Interviewer: The target is the CdiA C-terminal domain-containing tRNA nuclease from Burkholderiaceae, possibly just one domain of it: MPAGTGAAVAGAGAAAAGKLIGSTENLTAAERGFINEMVSGGRTVEVIPSSNVGRSGDFLIDGKKYELKTMTNVVKQDSDGLSKAISSTAMDARGQSGGIIIDARNQAGMTPEIATRGISRALSRDSGSGEKIQSITIITSQGTVYVPRVPK

The starting design is a 65-residue minibinder: MVKVKASKINEDSTPEEWYAYALVVYLALKEDVDKEEDKEDAELYKKNMVFLKEKLDEYAKLIAQ

The two are predicted to dock like this:
């Protein structure tokens, strides 16, 4: 049962109902489902309005800003293909938040090991270009992985 | 059956836990660096590996205390 810095994906306890603040009308069904899970688990979720371009999943979860990406349709499902997709998704998301969540529960072939490999690539790329990523959480059908930047 | 694996590393983690985590990241990059087709990314992997090697040495000293 993971806990700690991946708090957005920590399991629900018996909790008072959470809160949803803001509009979900511009979000996908997958994004709404994620938000409903967090709110049902007692978390306060605030949806940050997209500026003009966005299917962005920017959210405050218990006051912390996260970017949510959903991954379901990666075609090259071998280890290299999936880990590259994770890396590209994280690099894309970092422009919007340093706390990144990738929901890959419905991505065939995704494992915690492949996810860790992909994020190791992304954190290396990020270190050379602004160090914007603070942490990445990846939800897979086989478990949730939290991959922080190793502190200086 | 593939076992579920979760990382719990955070600011309260021990040097032993940080060492184990940093080593996983280092070894993943070492495996990938020679395979990486993007030369700029490969150089970034190498730079991060140098940093991680320094951190691994640092954590090893803390563990030896």

How does it sit?

Designer: Its first strand meets the target strand at Tyr146. Its helices cover the target helix bearing Arg117, Arg121 and Arg125, and the target's tail from Pro148 to Lys152. All structures and binding changes here are computed, not measured.

Interviewer: Do S7F and Y45F together leave binding intact?

Designer: Yes, and predicted binding improves greatly. Binder Phe7 and Ile9 pair backbone to backbone with target Tyr146, and binder Glu36 gains a salt bridge to target Arg121. On the binder's second helix, Phe45 keeps tyrosine's contacts with target Arg121 and Ser124. Neither swap earns sole credit. Both carry forward in the parent, meaning the best design so far.

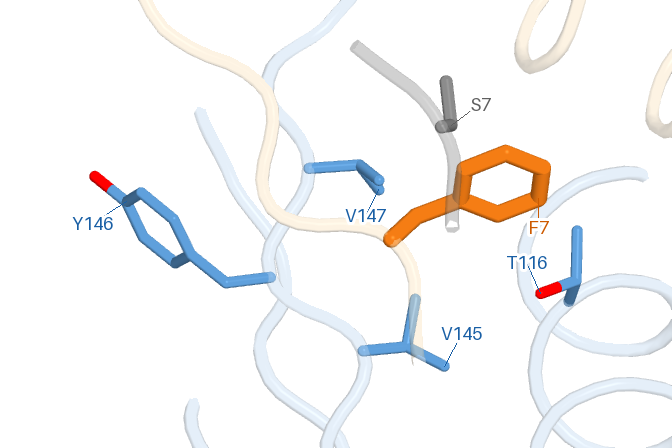
S7F, old side chain gray and new orange, with target Thr116 and Val145 to Val147 in blue. Each close-up shows one of several predicted models, with close polar atoms joined by dashes; the text counts only contacts that most of the models share.

Interviewer: Following E36D, how does the binder compare with the parent?

Designer: It is predicted to bind far worse. This loop residue loses its salt bridge to target Arg121. Aspartate keeps the charge but is one carbon shorter, so reach probably matters.

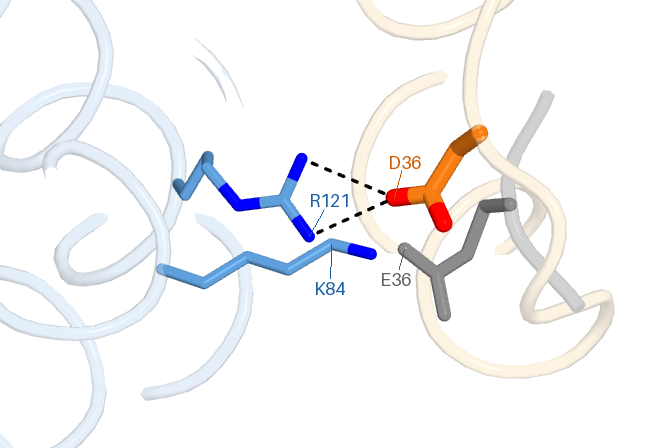
E36D with target Lys84 and Arg121.

Interviewer: Does the F51N design bind less well than the parent?

Designer: Yes, far less well in the prediction. Phe51, on the binder's second helix, rests against target Val150 and Lys152. Small, polar asparagine makes no lasting contact.

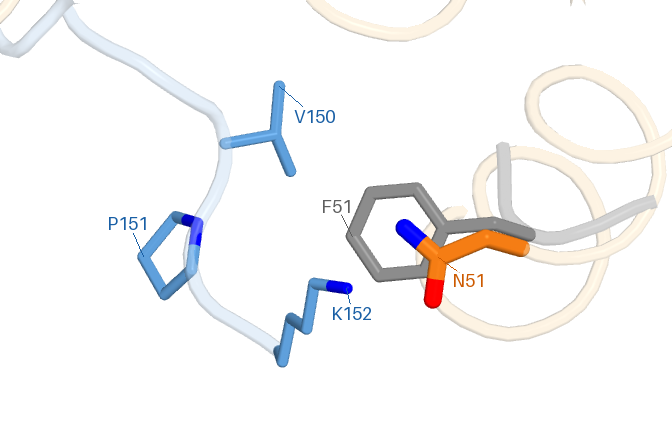
F51N with target Val150, Pro151 and Lys152.

Interviewer: Is E36G with F45E an upgrade?

Designer: No, a predicted downgrade. Glycine cannot bridge to target Arg121, glutamate only grazes the Arg121 and Ser124 surface that the ring covered, and the binder shifts. Either loss could contribute.

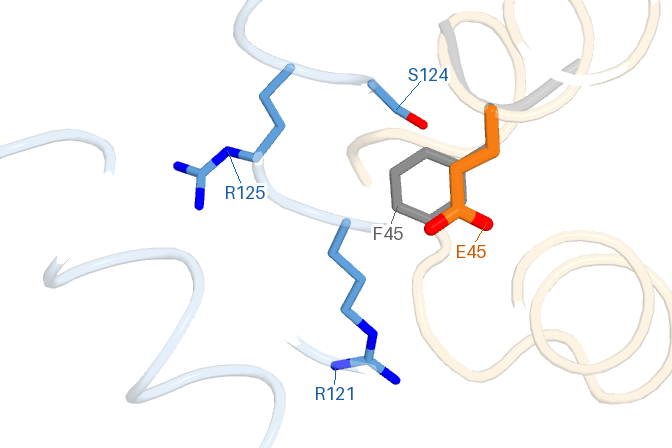
F45E with target Arg121, Ser124 and Arg125.

Interviewer: Is F51I an upgrade over the parent for binding?

Designer: No, it's a large computed downgrade. Isoleucine also loses target Val150 and Lys152, suggesting that hydrophobicity cannot replace the ring's reach and shape.

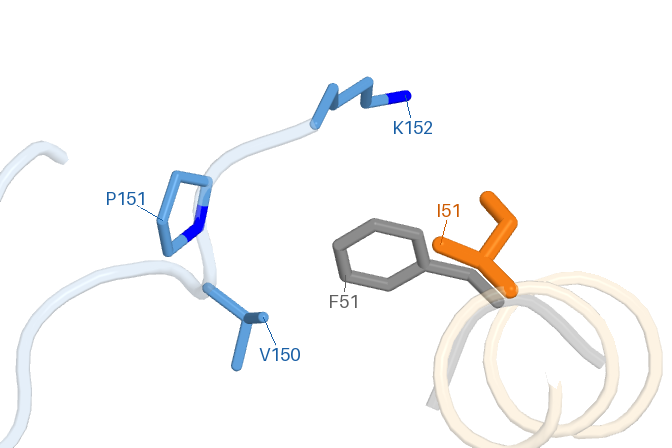
F51I with target Val150, Pro151 and Lys152.

Interviewer: Does the design with D12E and D41N outperform the parent?

Designer: No, it is predicted to underperform. Binder position 12, in a loop, has no stable target contact either way. Asn41, on the second helix, still touches target Arg125 but cannot form aspartate's salt bridge, a plausible though unisolated cause.

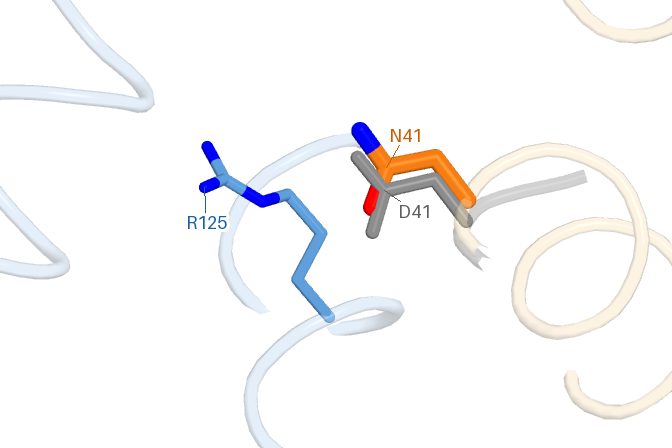
D41N with target Arg125.

Interviewer: Do F45L and F51I leave binding intact?

Designer: No, they badly impair predicted binding. No reliable placement emerges, so contacts cannot explain it. Both interface rings are gone, and F51I was already costly alone.

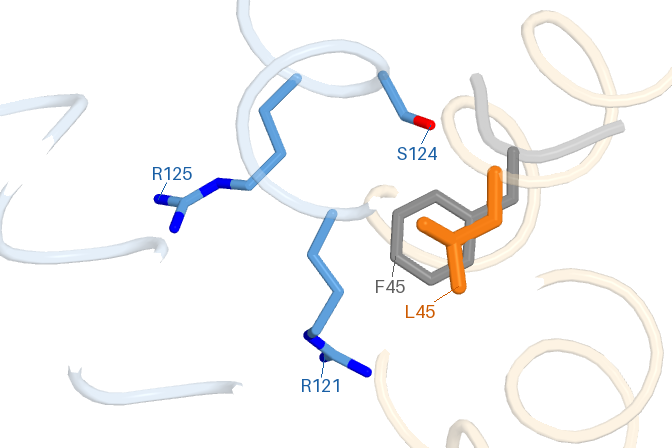
F45L with target Arg121, Ser124 and Arg125.

Interviewer: Following A28F, how does the binder compare?

Designer: It is predicted to bind far better. On the binder's first helix, alanine only brushes target Arg117 and Ser120. Phenylalanine lies against target Glu113, Thr116 and Arg117, probably filling spare room and covering the nonpolar parts of those side chains. This becomes the parent.

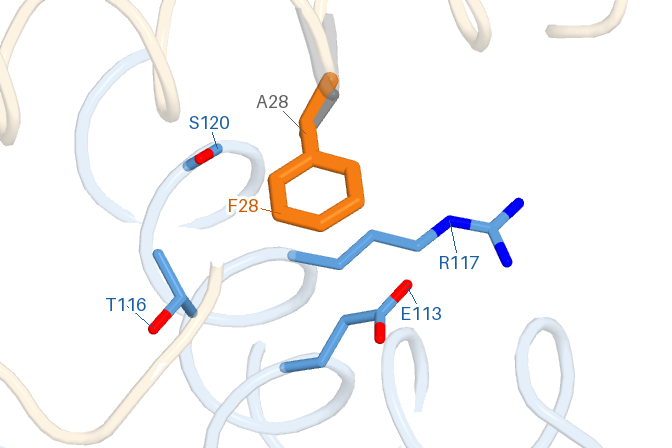
A28F with target Glu113, Thr116, Arg117 and Ser120.

Interviewer: Does the design with W18V and F45W bind less well than that parent?

Designer: Yes, far less well by prediction, with no dependable pose to show why. In the parent, the binder's first-helix Trp18 covers target Pro148 and Pro151. Valine may be too small there, or binder Trp45 too bulky against target Arg121 and Ser124.

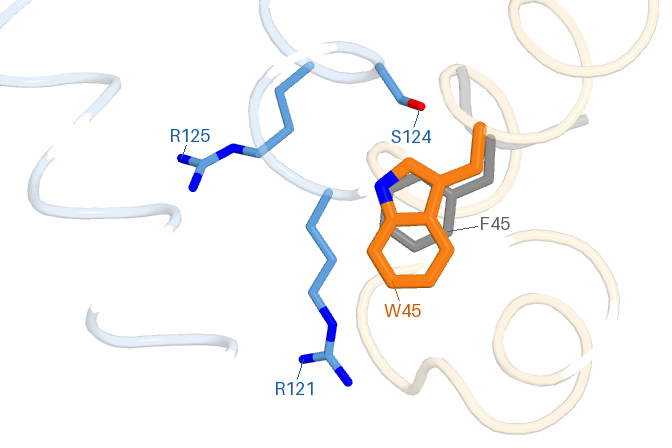
F45W with target Arg121, Ser124 and Arg125.

Interviewer: Is F28A with E36G an upgrade?

Designer: No, a large predicted downgrade. Binder Ala28 gives up the ring's packing and again merely skims target Arg117 and Ser120, while binder Gly36 loses the loop's salt bridge to target Arg121. Binder Asp38 picks up that arginine, apparently without making up the loss.

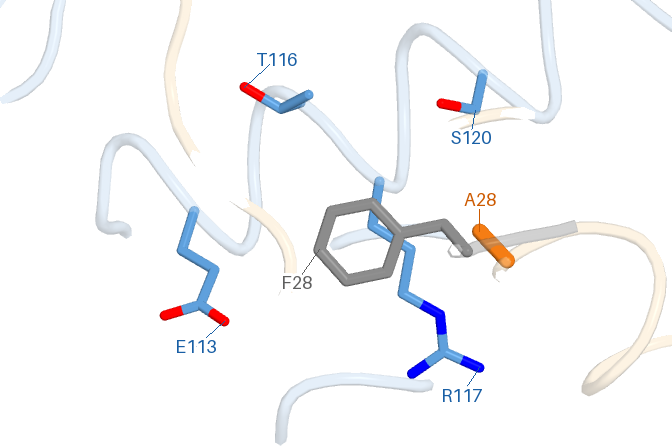
F28A with target Glu113, Thr116, Arg117 and Ser120.

Interviewer: Is D32R an upgrade over the parent?

Designer: No, it's a steep predicted downgrade. Asp32, on the binder's first helix, bridges to target Arg117 and Arg121. Arginine finds target Asp80 instead but puts positive charge beside Arg121, which probably repels it. The backbone pairing with target Tyr146 also goes.

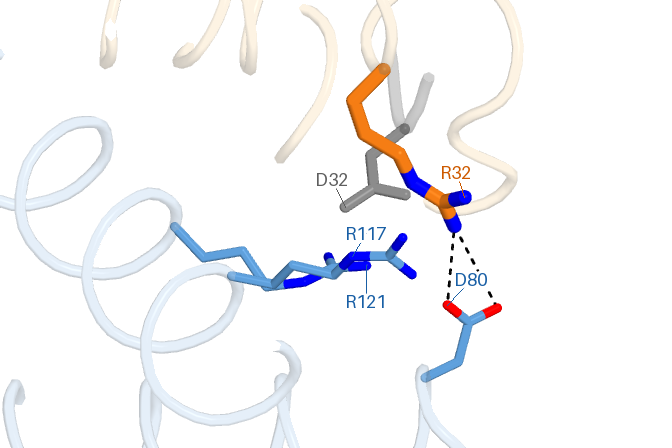
D32R with target Asp80, Arg117 and Arg121.

Interviewer: Does the design with D41E and K55M outperform the parent?

Designer: No, it is predicted to underperform badly. Binder Glu41 keeps the bridge to target Arg125. Further along that binder helix, Met55 still touches target Val150 but loses lysine's hydrogen bonds to the backbone of Pro151 and Lys152. That is the likelier cause, though the swaps aren't separated.

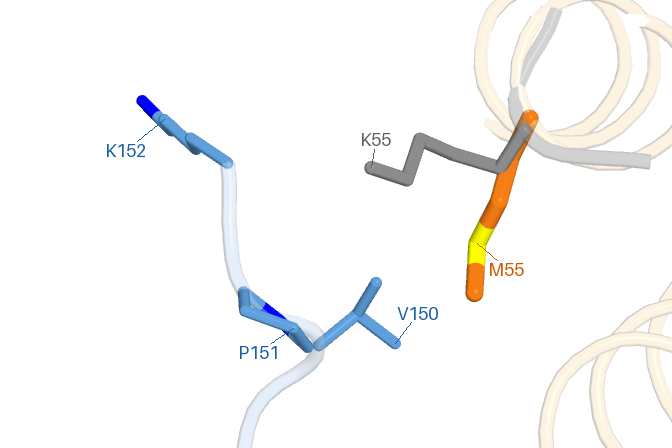
K55M with target Val150, Pro151 and Lys152.

Interviewer: Do A6V and K55V leave binding intact?

Designer: No, computed binding falls sharply. Binder Val6, just before the strand, keeps target Pro112 but loses Gly143. Binder Val55 touches target Val150 but, like methionine, has no side-chain donor for the tail's backbone. Either swap may contribute.

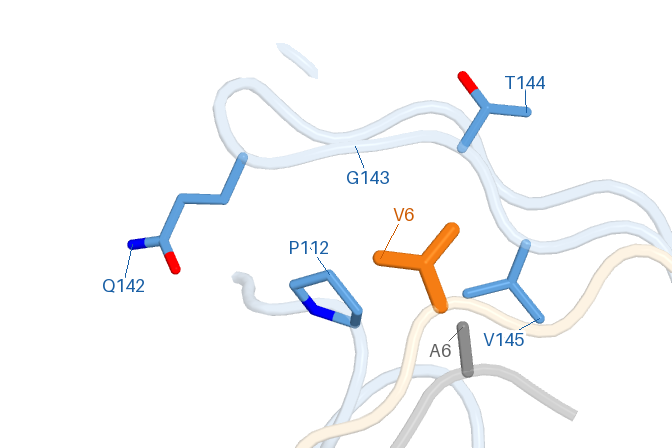
A6V with target Pro112 and Gln142 to Val145.

Interviewer: Following F51L and L52F, how does the binder compare?

Designer: It is expected to bind far worse. Binder Leu51 loses hold of the target's tail, while Phe52 just keeps leucine's contact with target Val150. A ring next door apparently cannot stand in.

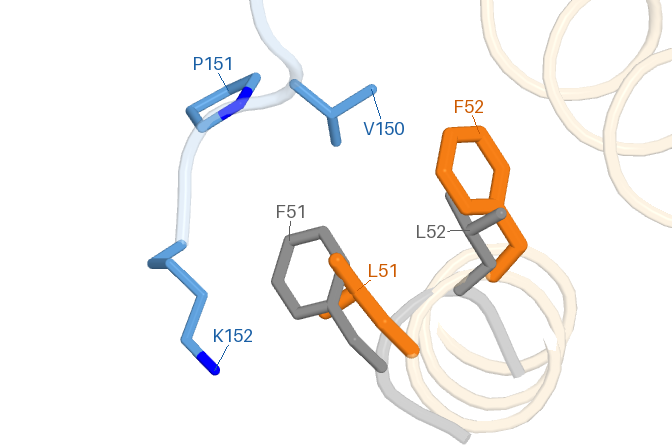
F51L and L52F with target Val150, Pro151 and Lys152.

Interviewer: Does the design with Y21V and L44D bind less well?

Designer: No, about as well in the prediction, and the parent stays. On the binder's first helix, Val21 touches target Pro148 but gives up tyrosine's hydrogen bond there and its contacts with Val147 and Val150. Second-helix Asp44 keeps target Arg125 but loses Gly128. The binder shifts and loses its strand pairing, while its Leu29, Glu31 and Tyr59 reach target Ser124, Arg117 and Val150, respectively, which may compensate.

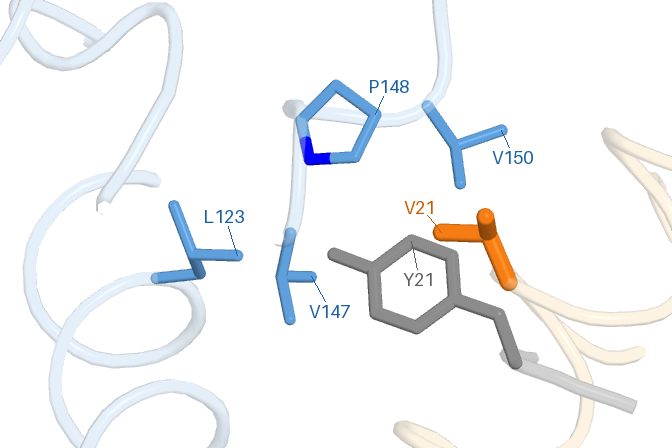
Y21V with target Leu123, Val147, Pro148 and Val150.

Interviewer: Is E36W with F45W an upgrade?

Designer: No, a large modelled downgrade. Binder Trp36 trades the bridge to target Arg121 for contact with Ser79 and Asp80. Binder Trp45 still covers target Arg121 and Ser124, but the pose moves and the strands unpair. Lost charge and added bulk may both matter.

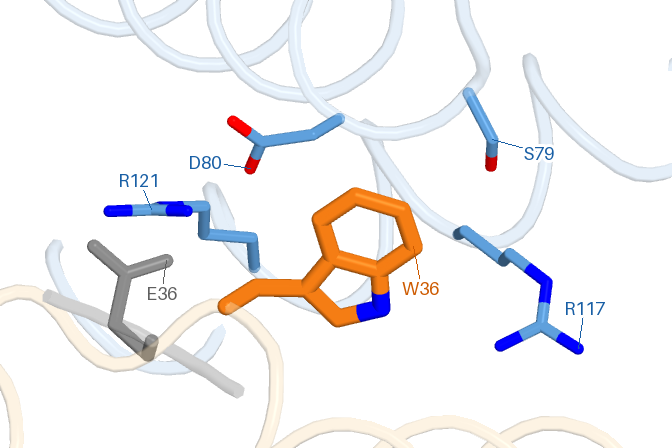
E36W, the old binder laid onto the new pose, with target Ser79, Asp80, Arg117 and Arg121.

Interviewer: Is K55R an upgrade over the parent?

Designer: No, it's a predicted sideways move, and isn't kept. Arginine lies against target Val150 and Lys152 and still hydrogen-bonds to the Pro151 backbone. Another long, positive donor seems to serve.

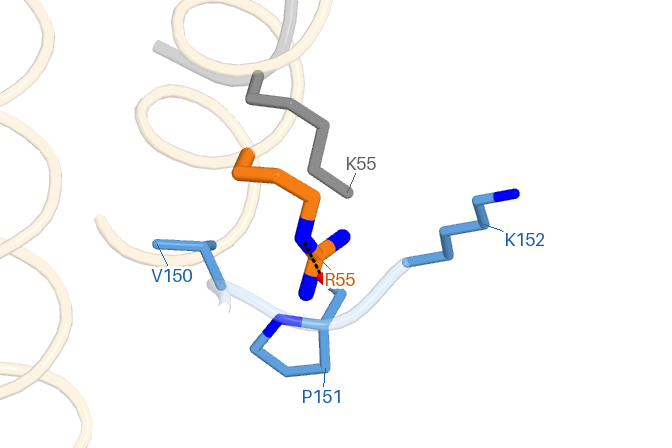
K55R with target Val150, Pro151 and Lys152.

Interviewer: Does the W18R design outperform the parent?

Designer: No, it falls far behind in predicted binding. Arginine loses tryptophan's contacts with target Pro148 and Pro151, and nearby binder Tyr21 loses its hydrogen bond. The prolines probably suit a broad aromatic face better than a flexible, charged chain.

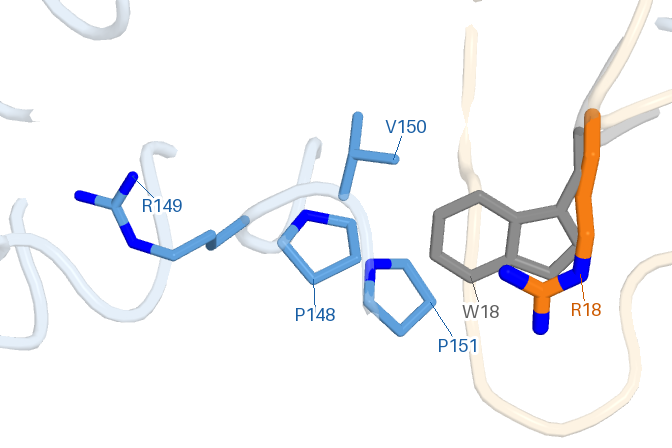
W18R with target Pro148 to Pro151.

Interviewer: Do F7L and I9L leave binding intact?

Designer: No, they impair predicted binding. Both strand residues still pair with target Tyr146. Binder Leu7 loses target Thr116 while gaining Thr144 and Val145, and binder Leu9 loses target Val147. Side-chain fit seems to matter beyond backbone pairing.

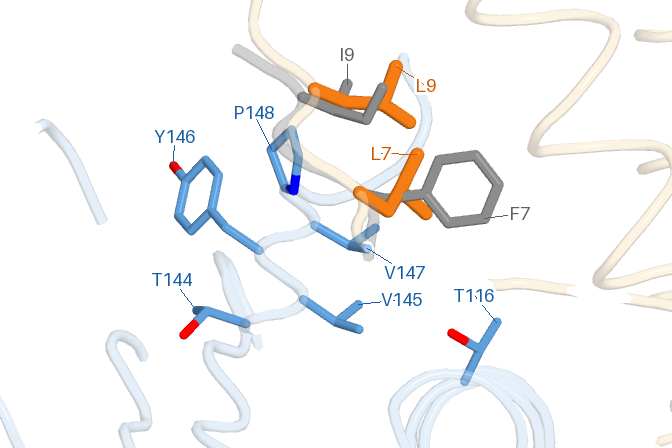
F7L and I9L with target Thr116 and Thr144 to Pro148.

Interviewer: Which design comes out best overall?

Designer: The one carrying S7F, A28F and Y45F. It has a confidently modelled interface and is predicted to bind far better than the start: MVKVKAFKINEDSTPEEWYAYALVVYLFLKEDVDKEEDKEDAELFKKNMVFLKEKLDEYAKLIAQ

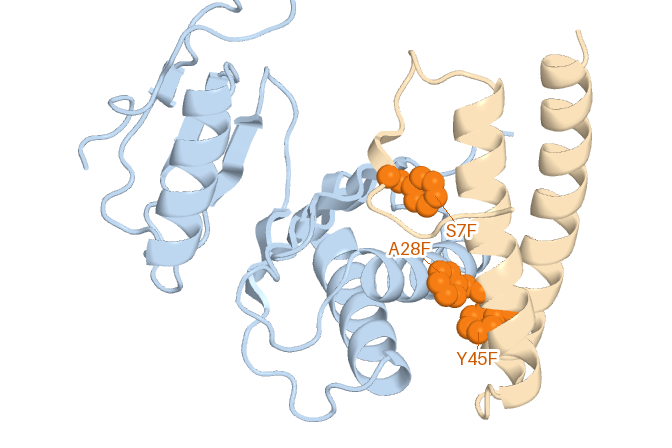
The final complex, target pale blue and binder pale orange, with side chains that differ from the start as orange spheres.

Interviewer: What does this target want from a binder?

Designer: Along the target's arginine-rich helix, the predictions favor acids: binder Asp32 for Arg117 and Arg121, Glu36 with its full reach for Arg121, and probably Asp41 for Arg125. They favor rings beside those charges, most clearly binder Phe28. Phe45 and Phe7 are supported as a pair, with Phe7 and Ile9 laying the binder's strand against target Tyr146.

At the target's tail, they favor binder Trp18 on the prolines, Phe51 on Val150 and Lys152, and lysine or arginine at binder position 55 to bond with the backbone. Binder Tyr21 and Leu44 can change together, though in a shifted pose.

They argue against reversing the charge at binder position 32, shortening the acid at 36, or removing the rings at 18, 28 and 51. On evidence from paired swaps only, they also disfavor tryptophan at 45 and a nonpolar side chain at 55.